The target is mammalian vitelline membrane outer layer protein 1 homolog. The site of interest spans several strands and the loops beside them, and the binder is a 74-residue helical minibinder. All structures and binding effects described here are computed predictions, not measurements.

Target sequence: MELQAGARLLLLLGVMCYGHAQIQVHVEPRYASIVDVTNGGTWGDWAWPEMCPDGYFASGFSVKVEPPQGIPGDDTALNGIRLHCTRGNSQKNTHVVESQSGSWGSWSEPLWCPGTSFLVAFCLRVEPFTFPGDNTGVNNVRFRCSDGVELEGPGLNWGDYGEWSNSCPKGVCGLQTKIQKPRGLRDDTALNDIRIFCCAS

Starting binder: DNTVGLDPEERRARLATPAGFQGAVRRFQRALVFLKMNYGDNKPEWFKYADKHADYQGMSPAQQAVIRALVRSQ

In silico complex, binder last:
Amino acid sequence: MELQAGARLLLLLGVMCYGHAQIQVHVEPRYASIVDVTNGGTWGDWAWPEMCPDGYFASGFSVKVEPPQGIPGDDTALNGIRLHCTRGNSQKNTHVVESQSGSWGSWSEPLWCPGTSFLVAFCLRVEPFTFPGDNTGVNNVRFRCSDGVELEGPGLNWGDYGEWSNSCPKGVCGLQTKIQKPRGLRDDTALNDIRIFCCAS
Amino acid sequence: DNTVGLDPEERRARLATPAGFQGAVRRFQRALVFLKMNYGDNKPEWFKYADKHADYQGMSPAQQAVIRALVRSQ
């Protein structure tokens, strides 16, 4: 009786432990707060947030940009941002996270905070606000590192940077992108805003 | 296994492996814990987010059912 009950429980746990069950059993909540800016675009929808692995923080970032094609009038804005998550002491053992990104363009080489520093704040380069708006795609991004170094993405030179976000006390540990869906025959998906997430541990 | 940077066909292939699917499940779980802690319970919105997620779209129907169960269990 007891042996059969134990064997049935182990079989049920084995079946219920199909990949996802073991992962689902123990994911400790990670304290996080949300940091944003006021000059992001109003159009689009927030995508699924993506978090660095537990114990990792963003030490660098890269951006998705379409290189100039030599045709006047249409460089695209940034189409994505990736965080390069580390434990803070090397650029080894990185984990890349990316919320939804646009289809066009190529990922830049990562820009890294020096030493063991993490990203802690950002600001966005956008065109000035227009009535009701809105073609306010993100043209570039700057991040501040915890040691005070500022990093600027290889985005567009057009528009103005807004105010810096509040700083994470320890480091950035995730992001969420605001993406405008394609409207026409082209895939015009645009990155219009981001949120970054701060973690304590 | 991470799916970042994969085109749709590469993504489907990676997600068909046990390690690739387990990695995706862990990433979804991490995000769900974050969403609940910071925005409270909002399963209708989370199902909408999942439906649009490239990893979810690259999963088989059986795998998608696992992700929907994860959302529901939060």

In the starting model, binder residues F28, A31, L32, Y49 and H53 gather around W48, a tryptophan in a target loop. Binder F34 and Y39 reach the strands, near target I34, R195 and F197. Each mutant makes one substitution in the running best, initially this design, and is compared with it.

## Mutant 1: Y49M

What does Y49M do in helix 3?

Prediction: It is expected to enhance affinity. The tyrosine rests against target W48, while methionine touches both W48 and A47, perhaps because a flexible chain follows the loop better than a rigid ring. Y49M is carried forward.

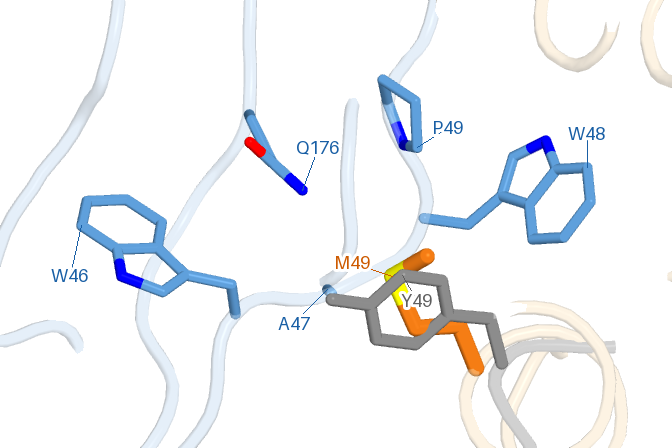
Y49M near target W46, A47, W48 and P49, with the old side chain gray, the new one orange and target residues blue. Only one of the repeated predictions is pictured each time, with dashes for its possible hydrogen bonds; the text goes by what most predictions agree on, which may be fewer bonds.

## Mutant 2: F21V

How does F21V, a smaller hydrophobic residue in helix 2, fare?

Prediction: The mutant is far less likely to bind, by the model. Binder F21 has no stable contact with the target, yet with valine the binder cannot be placed reliably. The ring may support the binder's own fold.

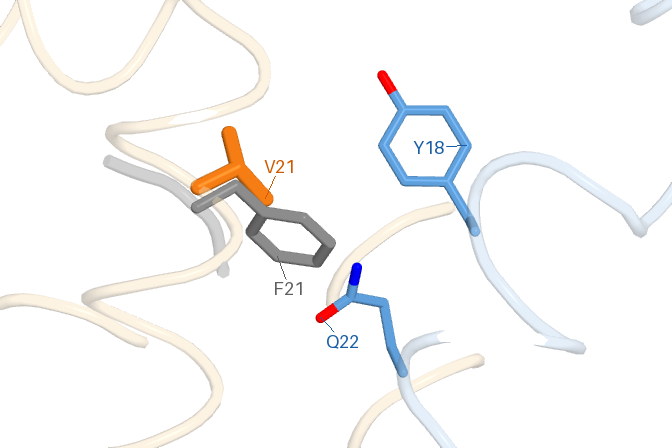
F21V laid onto the earlier pose, near target Y18 and Q22.

## Mutant 3: A69F

What happens when A69F adds a ring to helix 5?

Prediction: The model finds it tolerated, with little change. Neither alanine nor phenylalanine keeps hold of the target, and the running best retains alanine.

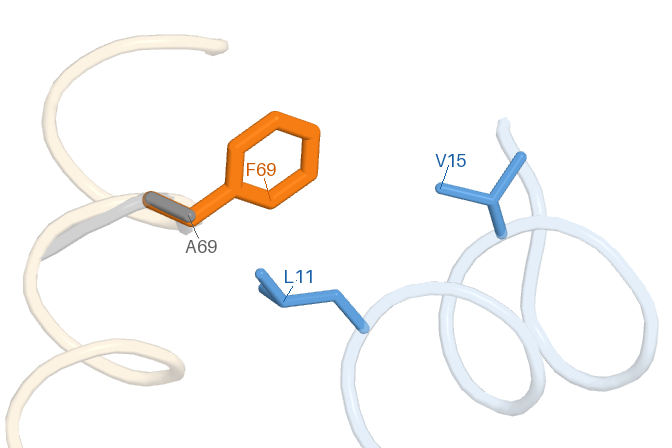
A69F near target L11 and V15, with the old binder laid onto the new pose.

## Mutant 4: A31D

What follows when A31D puts a charge in helix 2?

Prediction: It is expected to reduce affinity sharply. Alanine sits against target W48 and P49. In a shifted pose, aspartate hydrogen-bonds to target W48 and the M51 backbone but lies near the negative E50. Repulsion and the cost of burying a charge probably outweigh those bonds.

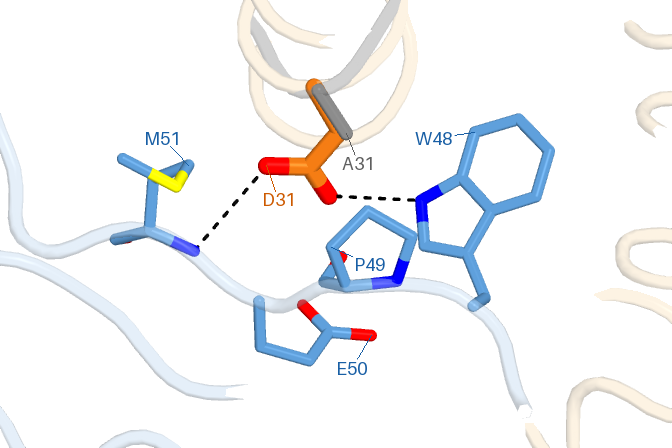
A31D near target W48, P49, E50 and M51, with the old binder laid onto the new pose.

## Mutant 5: F28M

What does F28M do in helix 2?

Prediction: It underperforms in silico. Both side chains touch target W48, but the pose moves and binder N2 loses its hydrogen bond to the target V96 backbone. An aromatic ring may brace the tryptophan better here.

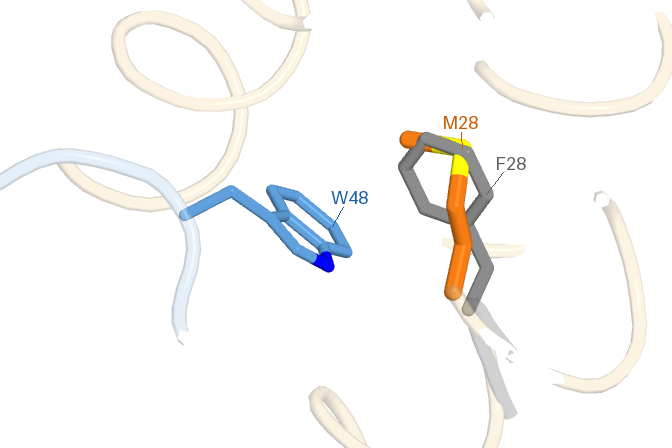
F28M beside target W48.

## Mutant 6: F21Q

How does the polar substitution F21Q fare?

Prediction: It is severely damaging in the model. Like valine, glutamine leaves no trustworthy pose. Target contacts do not explain this, though both results fit a structural role for binder F21.

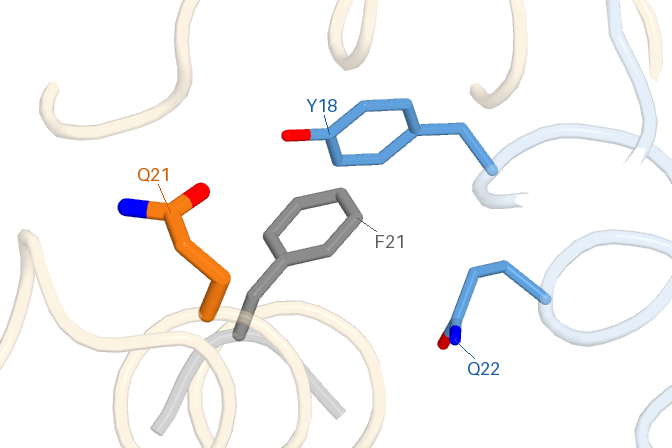
F21Q laid onto the earlier pose, near target Y18 and Q22.

## Mutant 7: L32E

What comes of L32E, which trades leucine for an acid?

Prediction: Modelled binding diminishes greatly. Glutamate keeps leucine's contact with target W48 and forms a salt bridge to target R8 as the pose shifts. That bridge apparently cannot make up for losing a hydrophobic partner for the tryptophan.

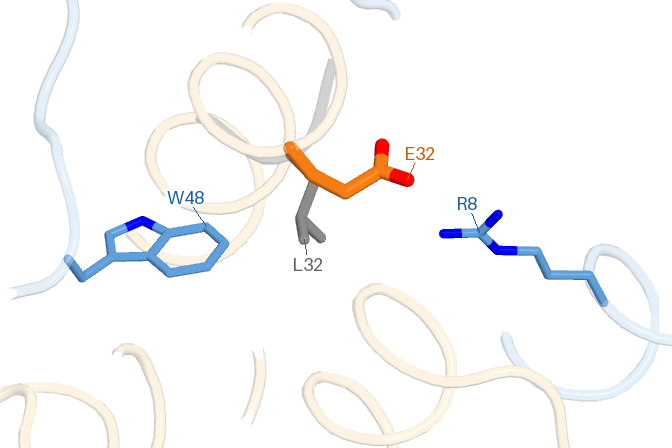
L32E with target R8 and W48.

## Mutant 8: M49V

How does M49V, a shorter, branched side chain, compare?

Prediction: The model makes this mutant less likely to bind. Valine touches target A47 and W48 just as methionine does, so the partners alone do not explain the drop. Methionine's reach may give a closer fit.

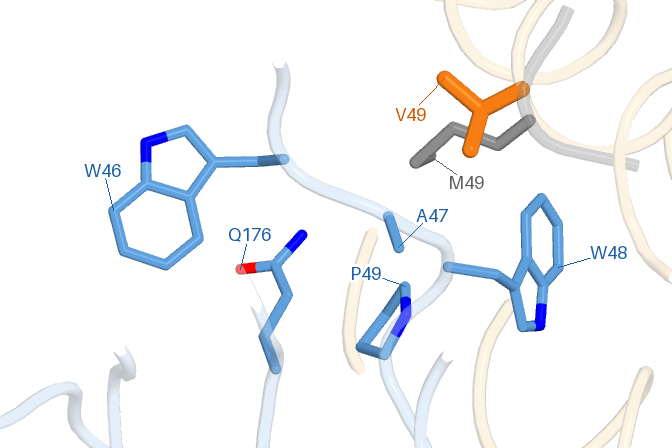
M49V near target W46, A47, W48 and P49.

## Mutant 9: H53F

What does H53F do in the loop after helix 3?

Prediction: Affinity is expected to fall. Histidine touches target W48 and hydrogen-bonds to E50, while phenylalanine keeps only the W48 contact. The pose shifts, and binder A31 and L32 leave the tryptophan, suggesting that the bond helps align the interface.

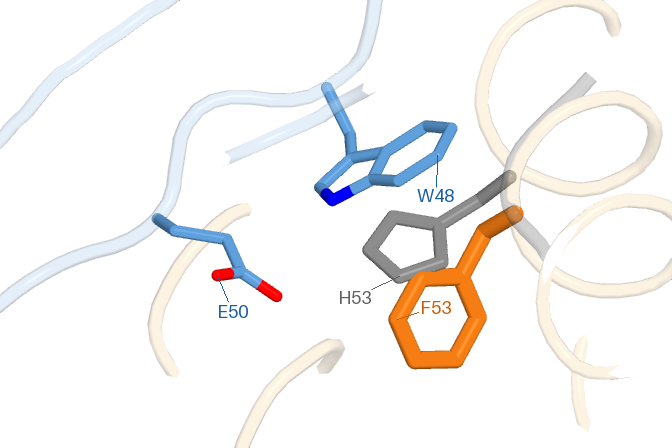
H53F with target W48 and E50.

## Mutant 10: A50W

What happens when A50W enlarges a helix 3 side chain?

Prediction: The substitution is damaging in silico. Alanine and tryptophan both contact target W48. The contacts show no clear cause, but the double ring may be too bulky to settle well.

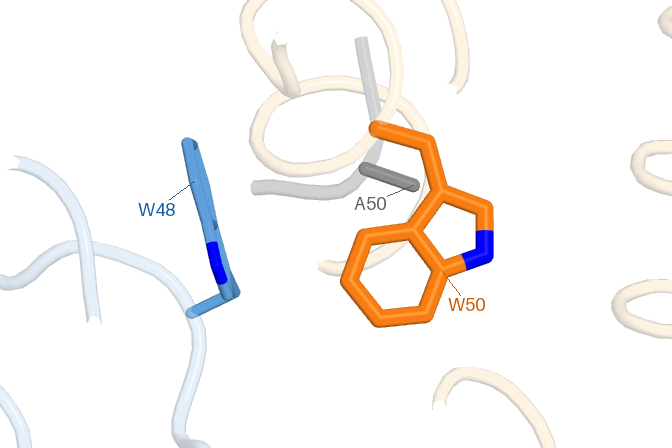
A50W beside target W48.

## Mutant 11: H53I

How does the aliphatic substitution H53I fare?

Prediction: It diminishes computed binding. Isoleucine still touches target W48 but cannot hydrogen-bond to E50. The binder moves, and its F28, A31 and L32 lose W48, again pointing to histidine as an anchor.

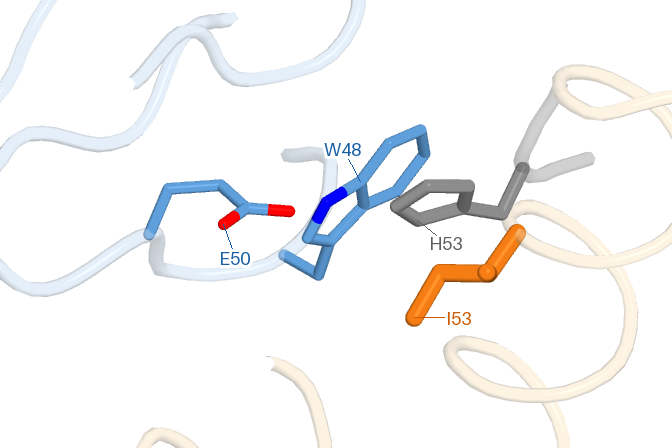
H53I with target W48 and E50.

## Mutant 12: A50L

What does A50L do in helix 3?

Prediction: This mutant outperforms the running best in silico. Leucine has the same partner as alanine, target W48. It plausibly covers more of the ring without the rigid bulk of tryptophan. A50L joins Y49M in the running best.

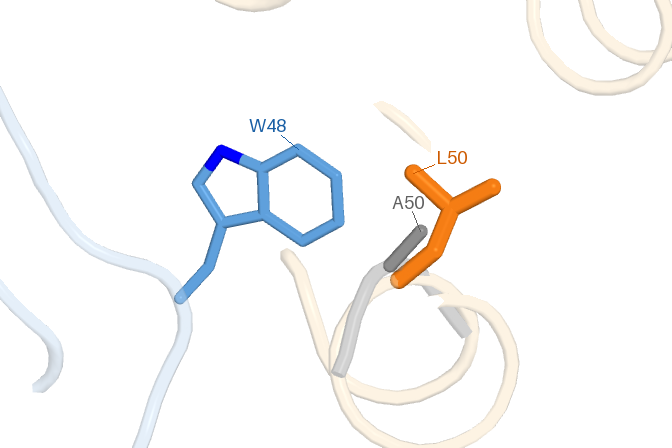
A50L beside target W48.

## Mutant 13: V25F

What follows when V25F puts a ring in helix 2?

Prediction: It is expected to reduce affinity. Valine rests on target I23, whereas phenylalanine finds no lasting partner, and binder R30 loses target M51. The larger side chain may not fit where valine does.

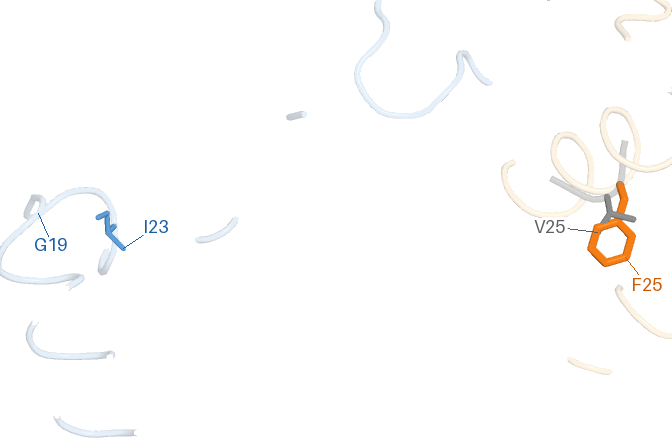
V25F near target G19 and I23.

## Mutant 14: M49A

What is the effect of M49A, which leaves a methyl side chain?

Prediction: Binding becomes much less likely, by the model. In the running best, methionine spans target A47, W48 and P49. With alanine no reliable complex emerges, presumably because it is too short to supply that packing.

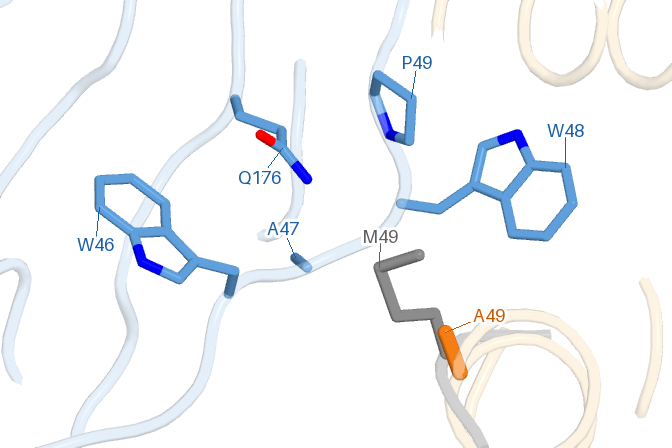
M49A laid onto the earlier pose, near target A47, W48 and P49.

## Mutant 15: L32D

How does L32D fare in helix 2?

Prediction: It underperforms in silico. Leucine's contact with target W48 disappears, and aspartate finds no steady replacement. Together with the glutamate result, this suggests that the position prefers a nonpolar residue.

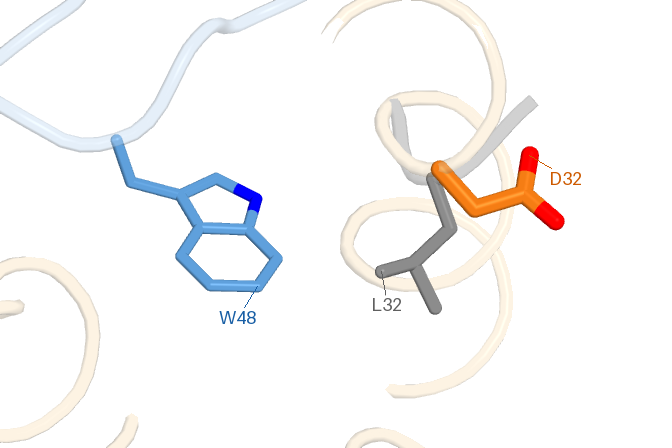
L32D beside target W48.

## Mutant 16: N38I

What does N38I do opposite the target's strands?

Prediction: It boosts modelled binding. Asparagine touches target I34, while isoleucine also lies against R195. The pose shifts, and binder Y39 trades its contact with target I34 for a hydrogen bond to Q176. A nonpolar residue probably suits target I34 and the hydrocarbon stem of R195. N38I is kept alongside Y49M and A50L.

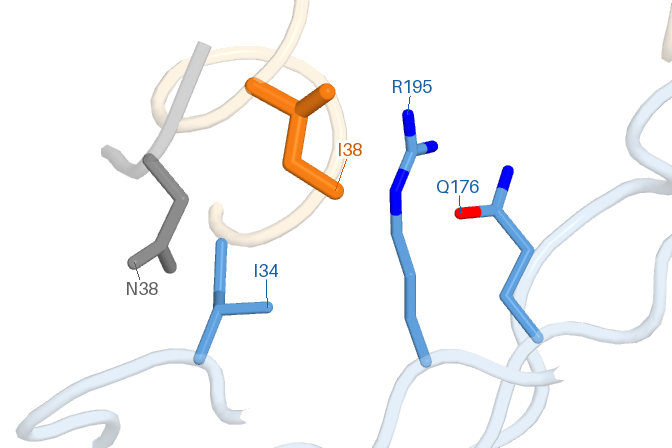
N38I near target I34, Q176 and R195, with the old binder laid onto the new pose.

## Mutant 17: W46V

What happens with W46V in the binder's helix 3?

Prediction: Expected affinity is about the same. The binder's tryptophan only grazes target W48, whereas valine settles against it. The pose moves and binder Y39 loses its bond to target Q176, so gains and losses may cancel. The substitution is not kept.

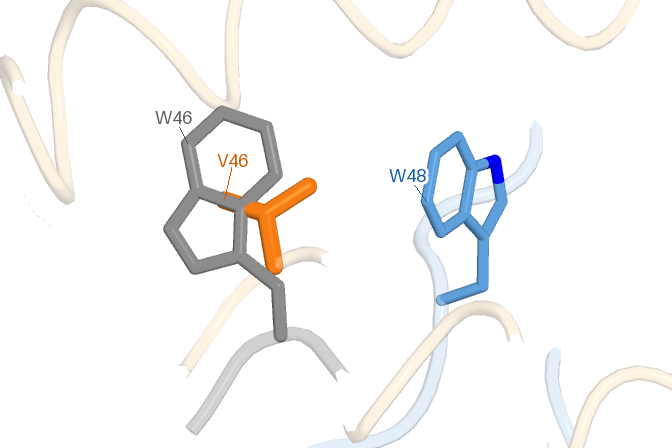
Binder W46V beside target W48.

## Mutant 18: F34I

How does F34I fare in helix 2?

Prediction: It is tolerated in silico, with no clear advantage. Phenylalanine contacts target F197, and in a shifted pose isoleucine reaches P49 and M51 too. Hydrophobic character may matter more here than the ring. The running best keeps phenylalanine.

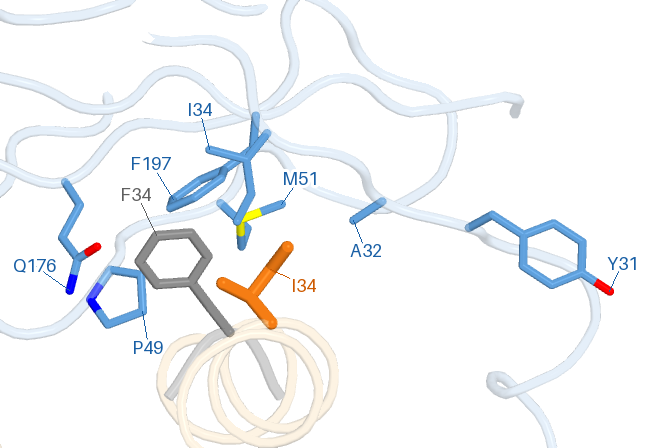
Binder F34I near target P49, M51 and F197.

## What this target wants

The overall best design combines Y49M, A50L and N38I, and it far outperforms the start in silico, with a confidently modelled interface.

Final binder: DNTVGLDPEERRARLATPAGFQGAVRRFQRALVFLKMIYGDNKPEWFKMLDKHADYQGMSPAQQAVIRALVRSQ

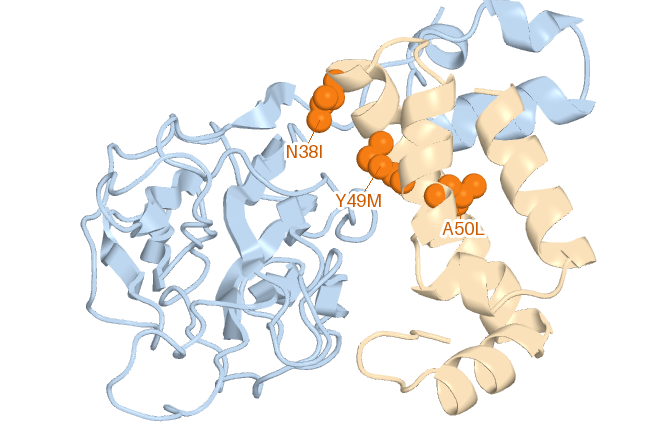
The final complex, with the target pale blue, the binder pale orange and side chains that differ from the start as orange spheres.

The predictions favor a largely hydrophobic cradle around target W48. On the binder, that means aromatic F28, small A31, nonpolar L32, long and flexible M49, and medium-sized L50. At its edge, histidine is preferred at binder position 53, where it both touches W48 and hydrogen-bonds to target E50.

Along the strands, the model favors binder I38 against target I34 and R195, with binder Y39 hydrogen-bonding to target Q176 and R195. Binder position 34 accepts either phenylalanine or isoleucine against target F197.

The predictions argue against acids at binder positions 31 and 32, even when they form new polar contacts. They also disfavor shortening M49, placing large rings at 25 or 50, and making 53 purely hydrophobic. Binder F21 is best retained too, although it has no steady contact with the target.